Side-chain replacements in a minibinder against a Campylobacter protein

The target is the transcription activator effector binding subunit from Campylobacter sputorum.

Target sequence: MRFVEILEEFEIYGFSAKTSNLDETKSPKIAPLWDKFLQNYDGKSEIYCTYSDYESDVNGEYIFCIGTKSQSSLNLKISKVNSGKYIVFDSKFNNGNDTLNTWKQIWSFFESSNLIRAYKTDFERYFDGNLEIYIGIK

Starting binder sequence: DEEFDFDIDFDEDNPDERRLARNFRRQKRAFKRRIRRYRRSGGKGLSDRQLKILILAFVSPFLIAVYYLRNQ

A model of the two together, with the target as the first chain:
């Protein structure tokens, strides 16, 4: 894992839904976004998944967005990734277990750390056979 | 289809995980249809690596939901 400071906010253009981790166990809101995303995907851009506008913490509502840095259409929703301090967890994605193990590492790290999650924007970056998960911290 | 041979090991004795498994299977079918449609419409820019990226991003929120259920 690495400490990173994002100096300037940036935008992701895509499709979004308001959800919560509890909602995702009952009536998934994220998965249906794939139909819309693939209709507009250029087949080459890096993919971003953002978790923003947190109501509270891991148990509250948030807005998920899947998209890219490319504004390919005027009908795309905008998700802003705030400037600030982040911890970055790297993974090679050979299979779905790599992603889950990375999230487990993140949750375990914050349980034992004195670092505090900001709950502003967290995001996943998928590129060139790599996964980076950026967790915002205070 | 071998490229869509991905799954999640749900505990279907748990009613909440059983519901999530049904939702996952439904959404996986829709995802497969959309990828096939994308490729038929001239989306030849999807390499095997890019498809793996899409699959992992698709699966990720379901894995998070499973983990959330198991840690309540």
């Amino acid at each position: 894992m690495r400490f990173v400071e994002i100096l300037e906010e940036f935008e992701i253009y895509g499709f979004s839904a308001k959800t919560s981790n509890l909602d995702e166990t009952k009536s998934p809101k994220i998965a249906p976004l794939w139909d819309k995303f693939l209709q507009n995907y250029d087949g080459k851009s890096e993919i971003y998944c953002t978790y923003s506008d947190y109501e509270s913490d891991v148990n509250g509502e948030y807005i998920f967005c899947i998209g890219t840095k490319s504004q390919s259409s005027l009908n795309l929703k905008i998700s802003k990734v705030n400037s600030g301090k982040y911890i970055v967890f790297d993974s090679k994605f050979n299979n779905g277990n790599d992603t889950l193990n990375t999230w487990k590492q993140i949750w375990s790290f914050f349980e034992s750390s004195n670092l505090i999650r900001a709950y502003k924007t967290d995001f996943e970056r998928y590129f060139d056979g790599n996964l980076e998960i950026y967790i915002g911290i205070k | 289809d071998e490229e869509f041979d991905f799954d999640i090991d749900f505990d279907e004795d748990n009613p909440d995980e059983r519901r999530l498994a049904r939702n996952f299977r439904r959404q996986k079918r829709a995802f497969k249809r959309r990828i096939r449609r994308y490729r038929r419409s001239g989306g030849k820019g999807l390499s095997d690596r890019q498809l793996k990226i899409l699959i992992l991003a698709f699966v990720s929120p379901f894995l998070i939901a499973v983990y959330y259920l198991r840690n309540q």

All structures and binding outcomes here are computed predictions, not experimental measurements.

The first mutant carries the binder replacement Leu46→Ile, and its predicted binding is about equivalent to that of the starting design. This loop leucine only grazes the target's Gly43, and isoleucine makes no steady contact, so little seems to be at stake. Leucine stays.

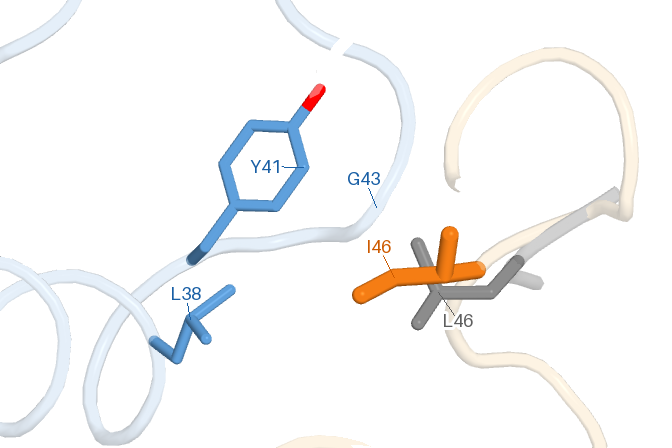
Leu46→Ile, with the old side chain gray, the new one orange, and target residues Leu38, Tyr41 and Gly43 blue. Throughout, dashed lines are the polar contacts of just the one model drawn; a bond that most other predictions lack is treated as absent in the text.

Relative to the starting design, Arg19→Lys, Phe58→Ile, Ala65→Gly and Tyr67→Val are predicted to strongly disfavor complex formation. The original residues rest against the target's Lys26, Trp34, Glu24 and Thr25, and Lys104 and Trp107, respectively. Smaller side chains may give up this packing, but the mutant cannot be placed reliably, and it is dropped.

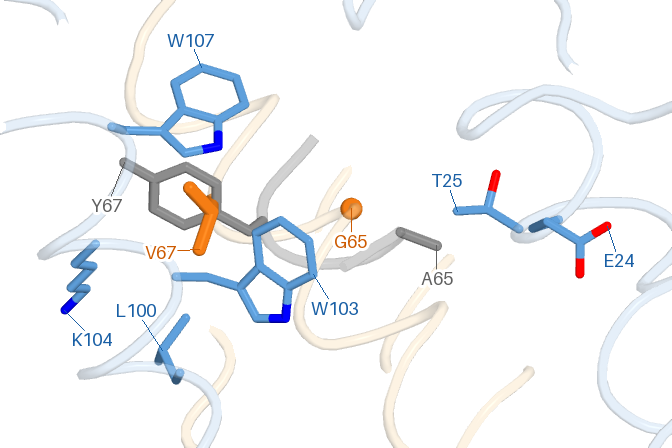
Tyr67→Val and Ala65→Gly, with target residues Glu24, Thr25, Lys104 and Trp107.

Arg34→Lys, Phe58→Tyr and Ile64→Thr give a worse predicted binder and are set aside. The binder's Arg34 forms a salt bridge with target Asp35, while its Phe58 and Ile64 lie against target tryptophans. Added hydroxyls may suit those aromatic surfaces poorly, though no dependable pose shows this.

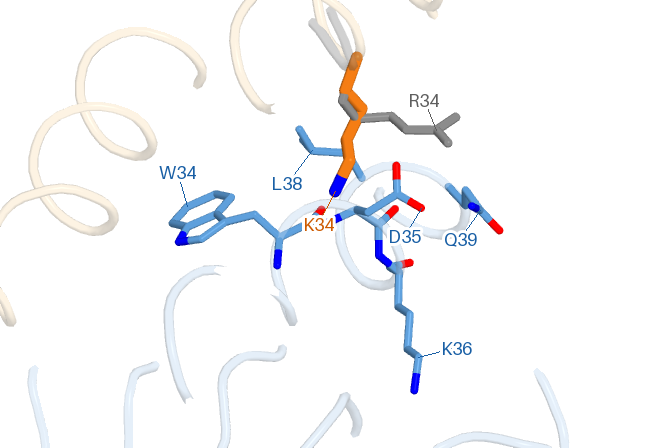
Arg34→Lys laid onto the earlier pose, with target residues Asp35, Leu38 and Gln39.

For Gln27→Met, Pro61→Tyr, Leu63→Trp and Ala65→Leu, the computed consequence is that binding worsens. The new tyrosine hydrogen-bonds to target Glu24, and the tryptophan reaches target Trp103 and Trp107. Hydrogen bonds to the target's Lys26 backbone and Glu124 disappear, however, suggesting that the added bulk unsettles the fit elsewhere. None is kept.

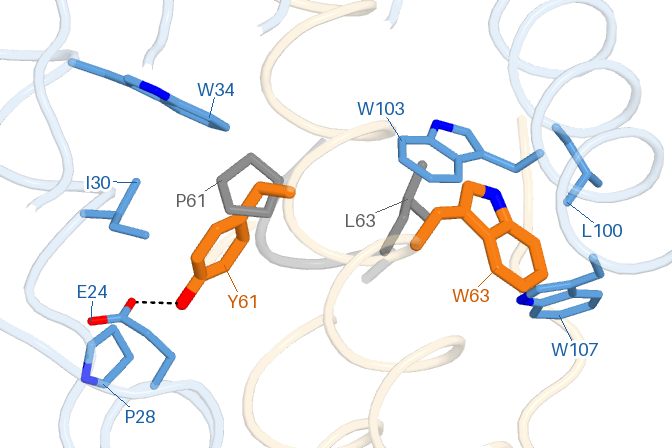
Leu63→Trp and Pro61→Tyr, with target residues Glu24, Ile30, Trp103 and Trp107.

If the binder undergoes Arg34→Tyr, Leu54→Ile, Ala57→Tyr and Tyr67→Leu, its complex is expected to form less readily. Tyrosine cannot reproduce the salt bridge to target Asp35, and at binder position 57 it may crowd target Trp34 and Tyr126. The pose is too uncertain to confirm either explanation, and the starting design stands.

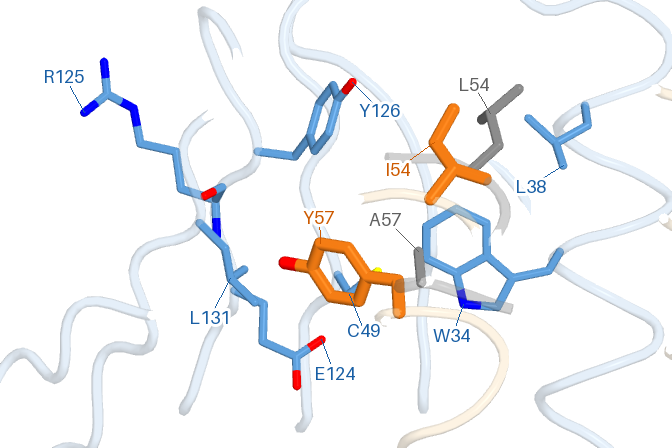
Ala57→Tyr and Leu54→Ile, with target residues Trp34, Leu38 and Tyr126.

Against the starting design, Gln27→Leu, Lys52→Arg and Ala57→Gly make predicted binding far stronger. Leucine in the first helix lies on the nonpolar rings of target Pro28 and Pro32. In the second helix, arginine leaves target Phe93 and only brushes Asn94, while glycine trades alanine's packing for a backbone hydrogen bond to target Trp34, perhaps by allowing a closer approach. The credit cannot be divided, and all three are carried forward.

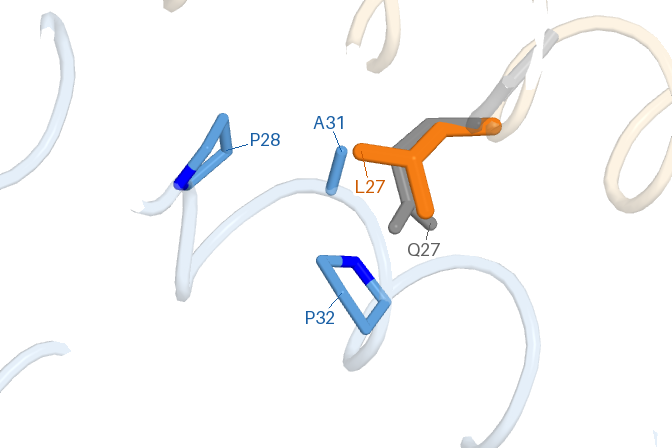
Gln27→Leu, with target residues Pro28, Ala31 and Pro32.

Relative to the best design so far, Tyr38→Ile, Lys44→Pro, Ser60→Ala and Tyr67→Trp leave modelled complex formation essentially unaffected. A hydrogen bond to the target's Gly43 backbone and packing on its Asp42 are lost, while tryptophan still covers target Lys104 and Trp107. The binder's Ser60 has only glancing contacts to give up. None is adopted.

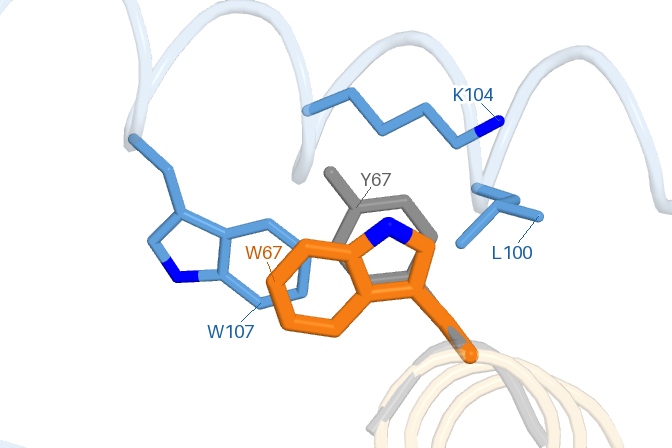
Tyr67→Trp, with target residues Leu100, Lys104 and Trp107.

Leu20→Gln, Leu54→Val, Gly57→Met and Tyr67→Glu yield a far worse predicted binder and are discarded. Glutamate gains a salt bridge with target Lys104, but methionine loses the backbone hydrogen bond to target Trp34, and the binder shifts. A favorable charge pair does not guarantee a better interface overall.

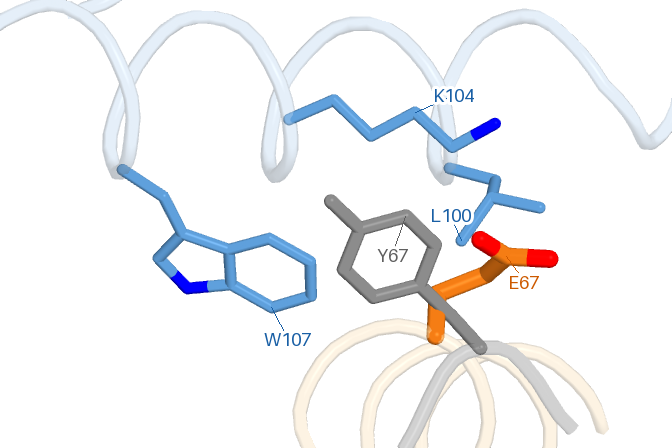
Tyr67→Glu, with target residues Leu100, Lys104 and Trp107.

With Ile53→Thr, the computed result is that binding holds. Threonine gives up packing on target Phe93 and Leu131 but hydrogen-bonds to the backbone of target Asp128 and Gly129. Polar gains may offset nonpolar losses, and isoleucine is retained.

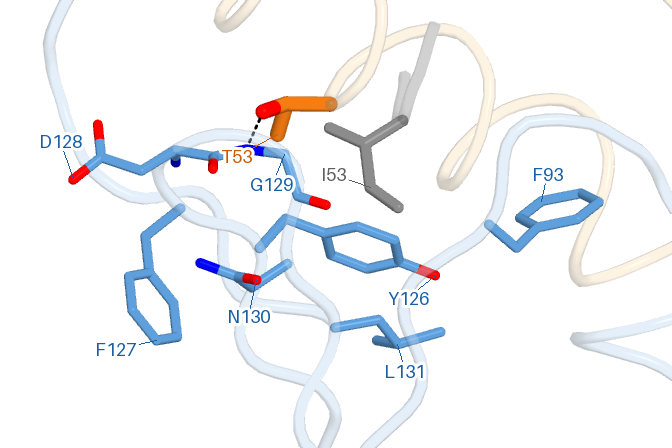
Ile53→Thr, with target residues Phe93, Tyr126, Asp128 and Gly129.

If the binder takes Tyr68→Asp, the complex is predicted to form more readily, and this becomes the best design so far. Near the end of the second helix, tyrosine leans on target Asn21 and Leu22, whereas aspartate hardly reaches the target. That loss does not explain the gain. Adjustments elsewhere may, including a new hydrogen bond from binder Ser60 to target Thr99.

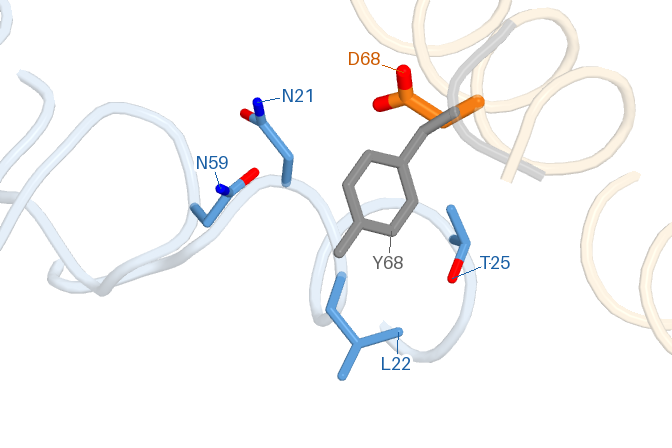
Tyr68→Asp, with target residues Asn21, Leu22 and Thr25.

Compared with the best design so far, Phe31→Ser, Ile53→Val, Gly57→Ala and Phe58→Lys make predicted binding far weaker. Both phenylalanines and the glycine contact target Trp34, and their replacements do not. The binder adopts a different pose, in which a salt bridge from the lysine to target Glu124 apparently cannot compensate. The mutant is dropped.

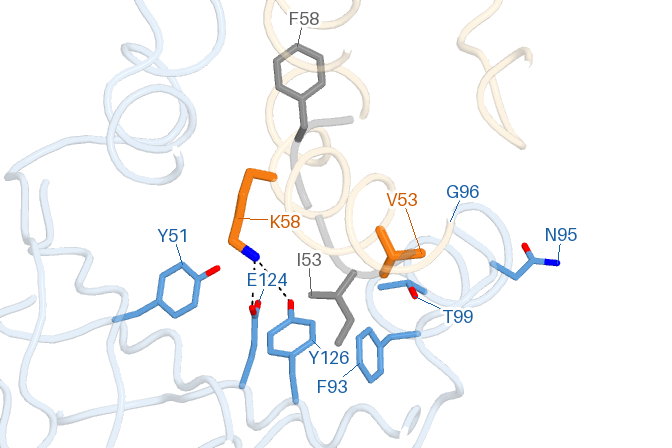
Ile53→Val and Phe58→Lys, with the old binder laid onto the new pose beside target residues Phe93, Glu124 and Tyr126.

Tyr38→Asp, Leu46→Ile, Arg52→Ile and Ala65→Ser are predicted to greatly disfavor complex formation and are not kept. The binder's Tyr38 sits on target Leu38 and Tyr41 and hydrogen-bonds to the nearby backbone, roles a short, charged aspartate would probably fill poorly. Without a trustworthy pose, the cause remains open.

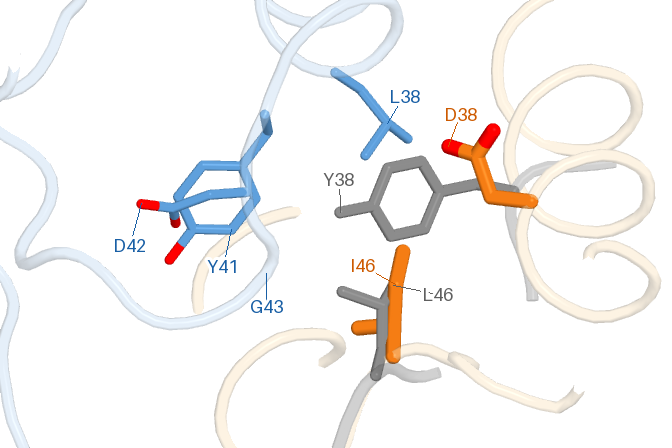
Tyr38→Asp and Leu46→Ile laid onto the earlier pose, with target residues Leu38, Tyr41 and Gly43.

Arg49→Gly, Leu63→Glu, Ala65→Ser and Asp68→Asn produce a better predicted binder, and all four are carried forward. Serine keeps alanine's contact with target Thr25 and adds a hydrogen bond to the backbone of target Glu24. Glutamate lies along target Asn97 and Leu100, glycine relinquishes target Asp128 and Gly129, and asparagine stays peripheral.

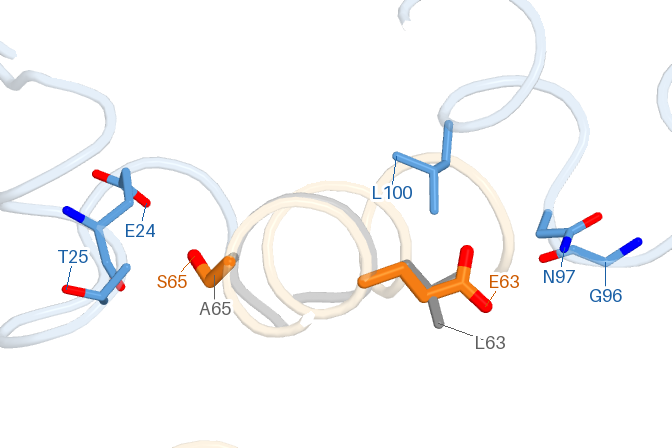
Leu63→Glu and Ala65→Ser, with target residues Glu24, Thr25, Asn97 and Leu100.

For Ser65→Ala alone, the computed consequence is that binding worsens sharply. Alanine still meets target Thr25, but the hydrogen bond to target Glu24 is gone and contacts along the binder's first helix rearrange. This reversal isolates the serine's value, which probably lies in its hydroxyl. Serine stays.

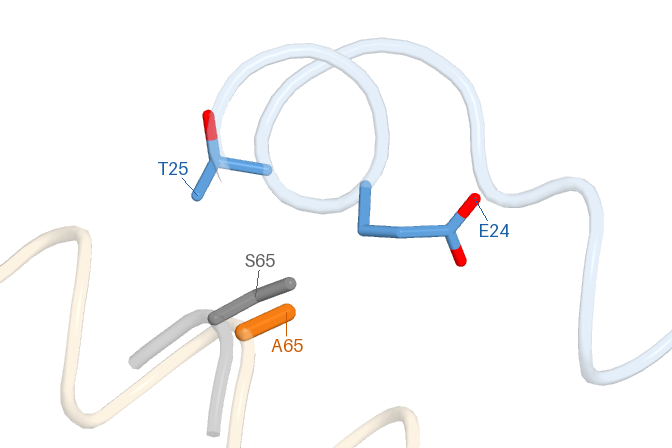
Ser65→Ala, with target residues Glu24 and Thr25.

If the binder undergoes Ser60→Ala, the complex is expected to form far less readily, so this serine also stays. Alanine touches target Thr99 but loses the hydrogen bond to it. The same replacement is tolerated in an earlier combination, before that bond appears, suggesting that a side chain's worth depends on the design around it.

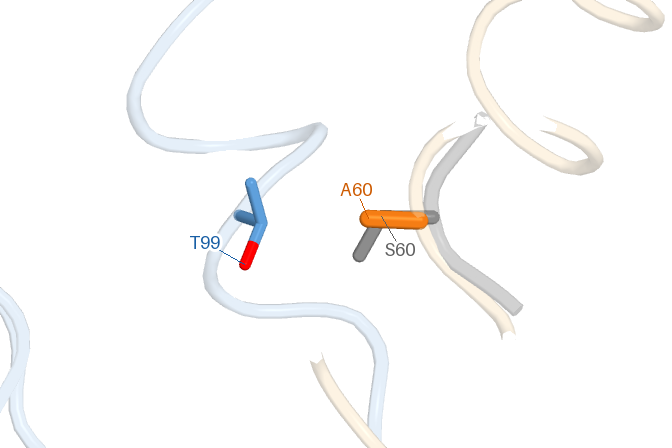
Ser60→Ala, with target residue Thr99.

Against the best design so far, Leu27→Met, Gly45→Arg and Ser60→Ala give weaker predicted binding and are set aside. Methionine preserves the packing on target Pro28 and Pro32, and the loop arginine finds no steady partner. The missing hydrogen bond to target Thr99 is again the likely cost.

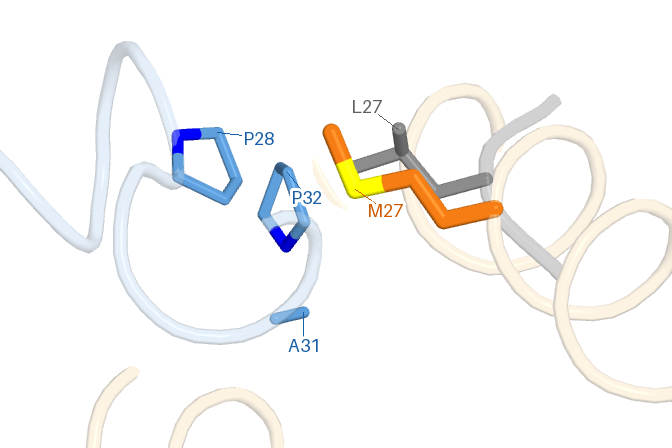
Leu27→Met, with target residues Pro28, Ala31 and Pro32.

Relative to the best design so far, Ile53→Thr seems to leave modelled complex formation unaffected. This time threonine keeps contact with target Phe93 and Tyr126, loses Trp34 and adds no hydrogen bonds. A smaller branched side chain appears sufficient, but isoleucine remains.

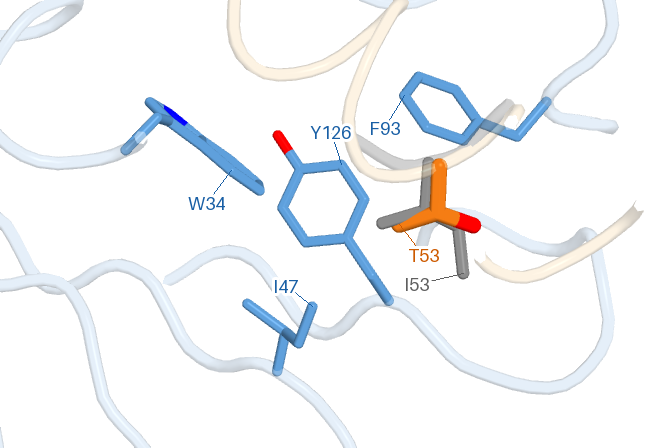
Ile53→Thr, with target residues Trp34, Phe93 and Tyr126.

Leu20→Asn, Lys44→Trp, Gly57→Val and Glu63→Ser make a far worse predicted binder and are discarded. Valine may obstruct the close approach to target Trp34, while asparagine and serine may weaken packing on target Thr25 and Leu100. No reliable pose is available to tell these possibilities apart.

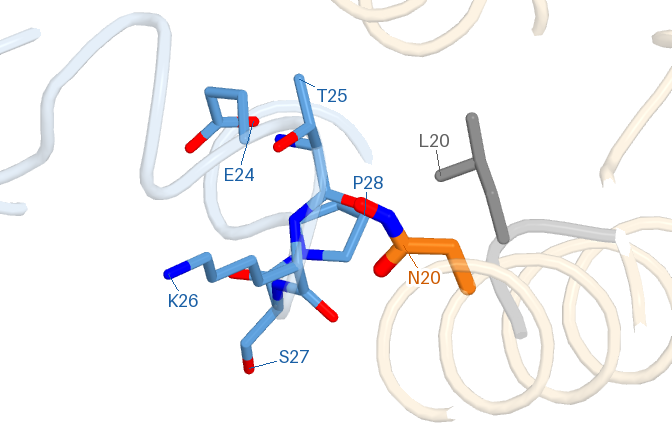
Leu20→Asn, with target residues Thr25, Lys26 and Pro28.

With Phe58→Leu, the computed result is that binding worsens greatly. Phenylalanine presses against target Ala31, which leucine scarcely reaches, and the binder's first helix changes its contacts around target Lys26 and Pro28. Being nonpolar is apparently not enough here, and the ring is retained.

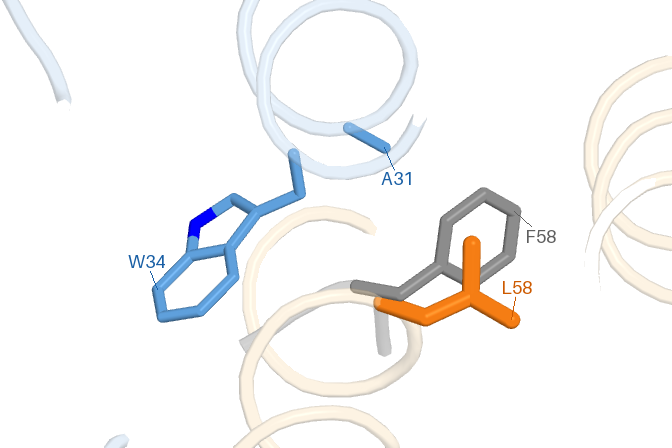
Phe58→Leu, with target residues Ala31 and Trp34.

The overall best design differs from the start by Gln27→Leu, Arg49→Gly, Lys52→Arg, Ala57→Gly, Leu63→Glu, Ala65→Ser and Tyr68→Asn. It is predicted to bind far better, with a confidently modelled interface.

Final binder sequence: DEEFDFDIDFDEDNPDERRLARNFRRLKRAFKRRIRRYRRSGGKGLSDGQLRILILGFVSPFEISVYNLRNQ

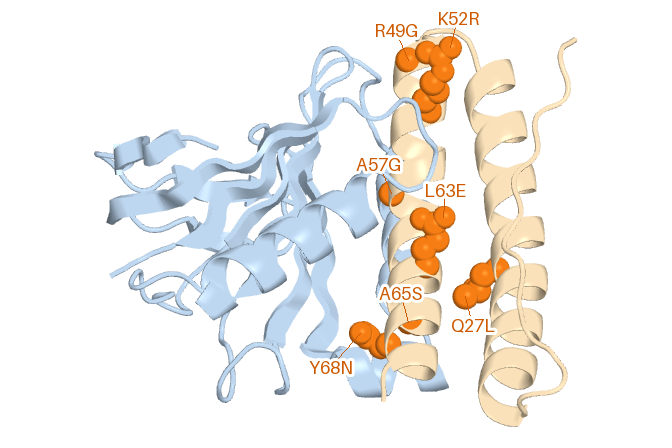
The final complex, with the target pale blue, the binder pale orange and side chains that differ from the start as orange spheres.

Against this target, the predictions favor a second helix that combines small hydrogen-bonding residues with nonpolar packing. Single replacements give the clearest support to binder Ser60 facing target Thr99, binder Ser65 facing the target's Glu24 backbone, and the ring of binder Phe58 over target Ala31. Glycine appears preferred at binder position 57, beside target Trp34, although that evidence comes only from combined replacements. Binder position 53 accepts isoleucine or threonine against target Tyr126.

Around this core, the favored design places its Leu27 on the target's prolines, its Phe31 and Leu54 on target Trp34 and Leu38, its Arg34 beside target Asp35, its Tyr38 against target Tyr41, and its Tyr67 over target Lys104 and Trp107, though none of these is tested alone. A small polar residue is preferred to tyrosine at binder position 68. The predictions argue against enlarging binder position 57, shrinking position 58, removing the hydroxyl at 60 or 65, or accepting a new salt bridge at the price of a displaced pose.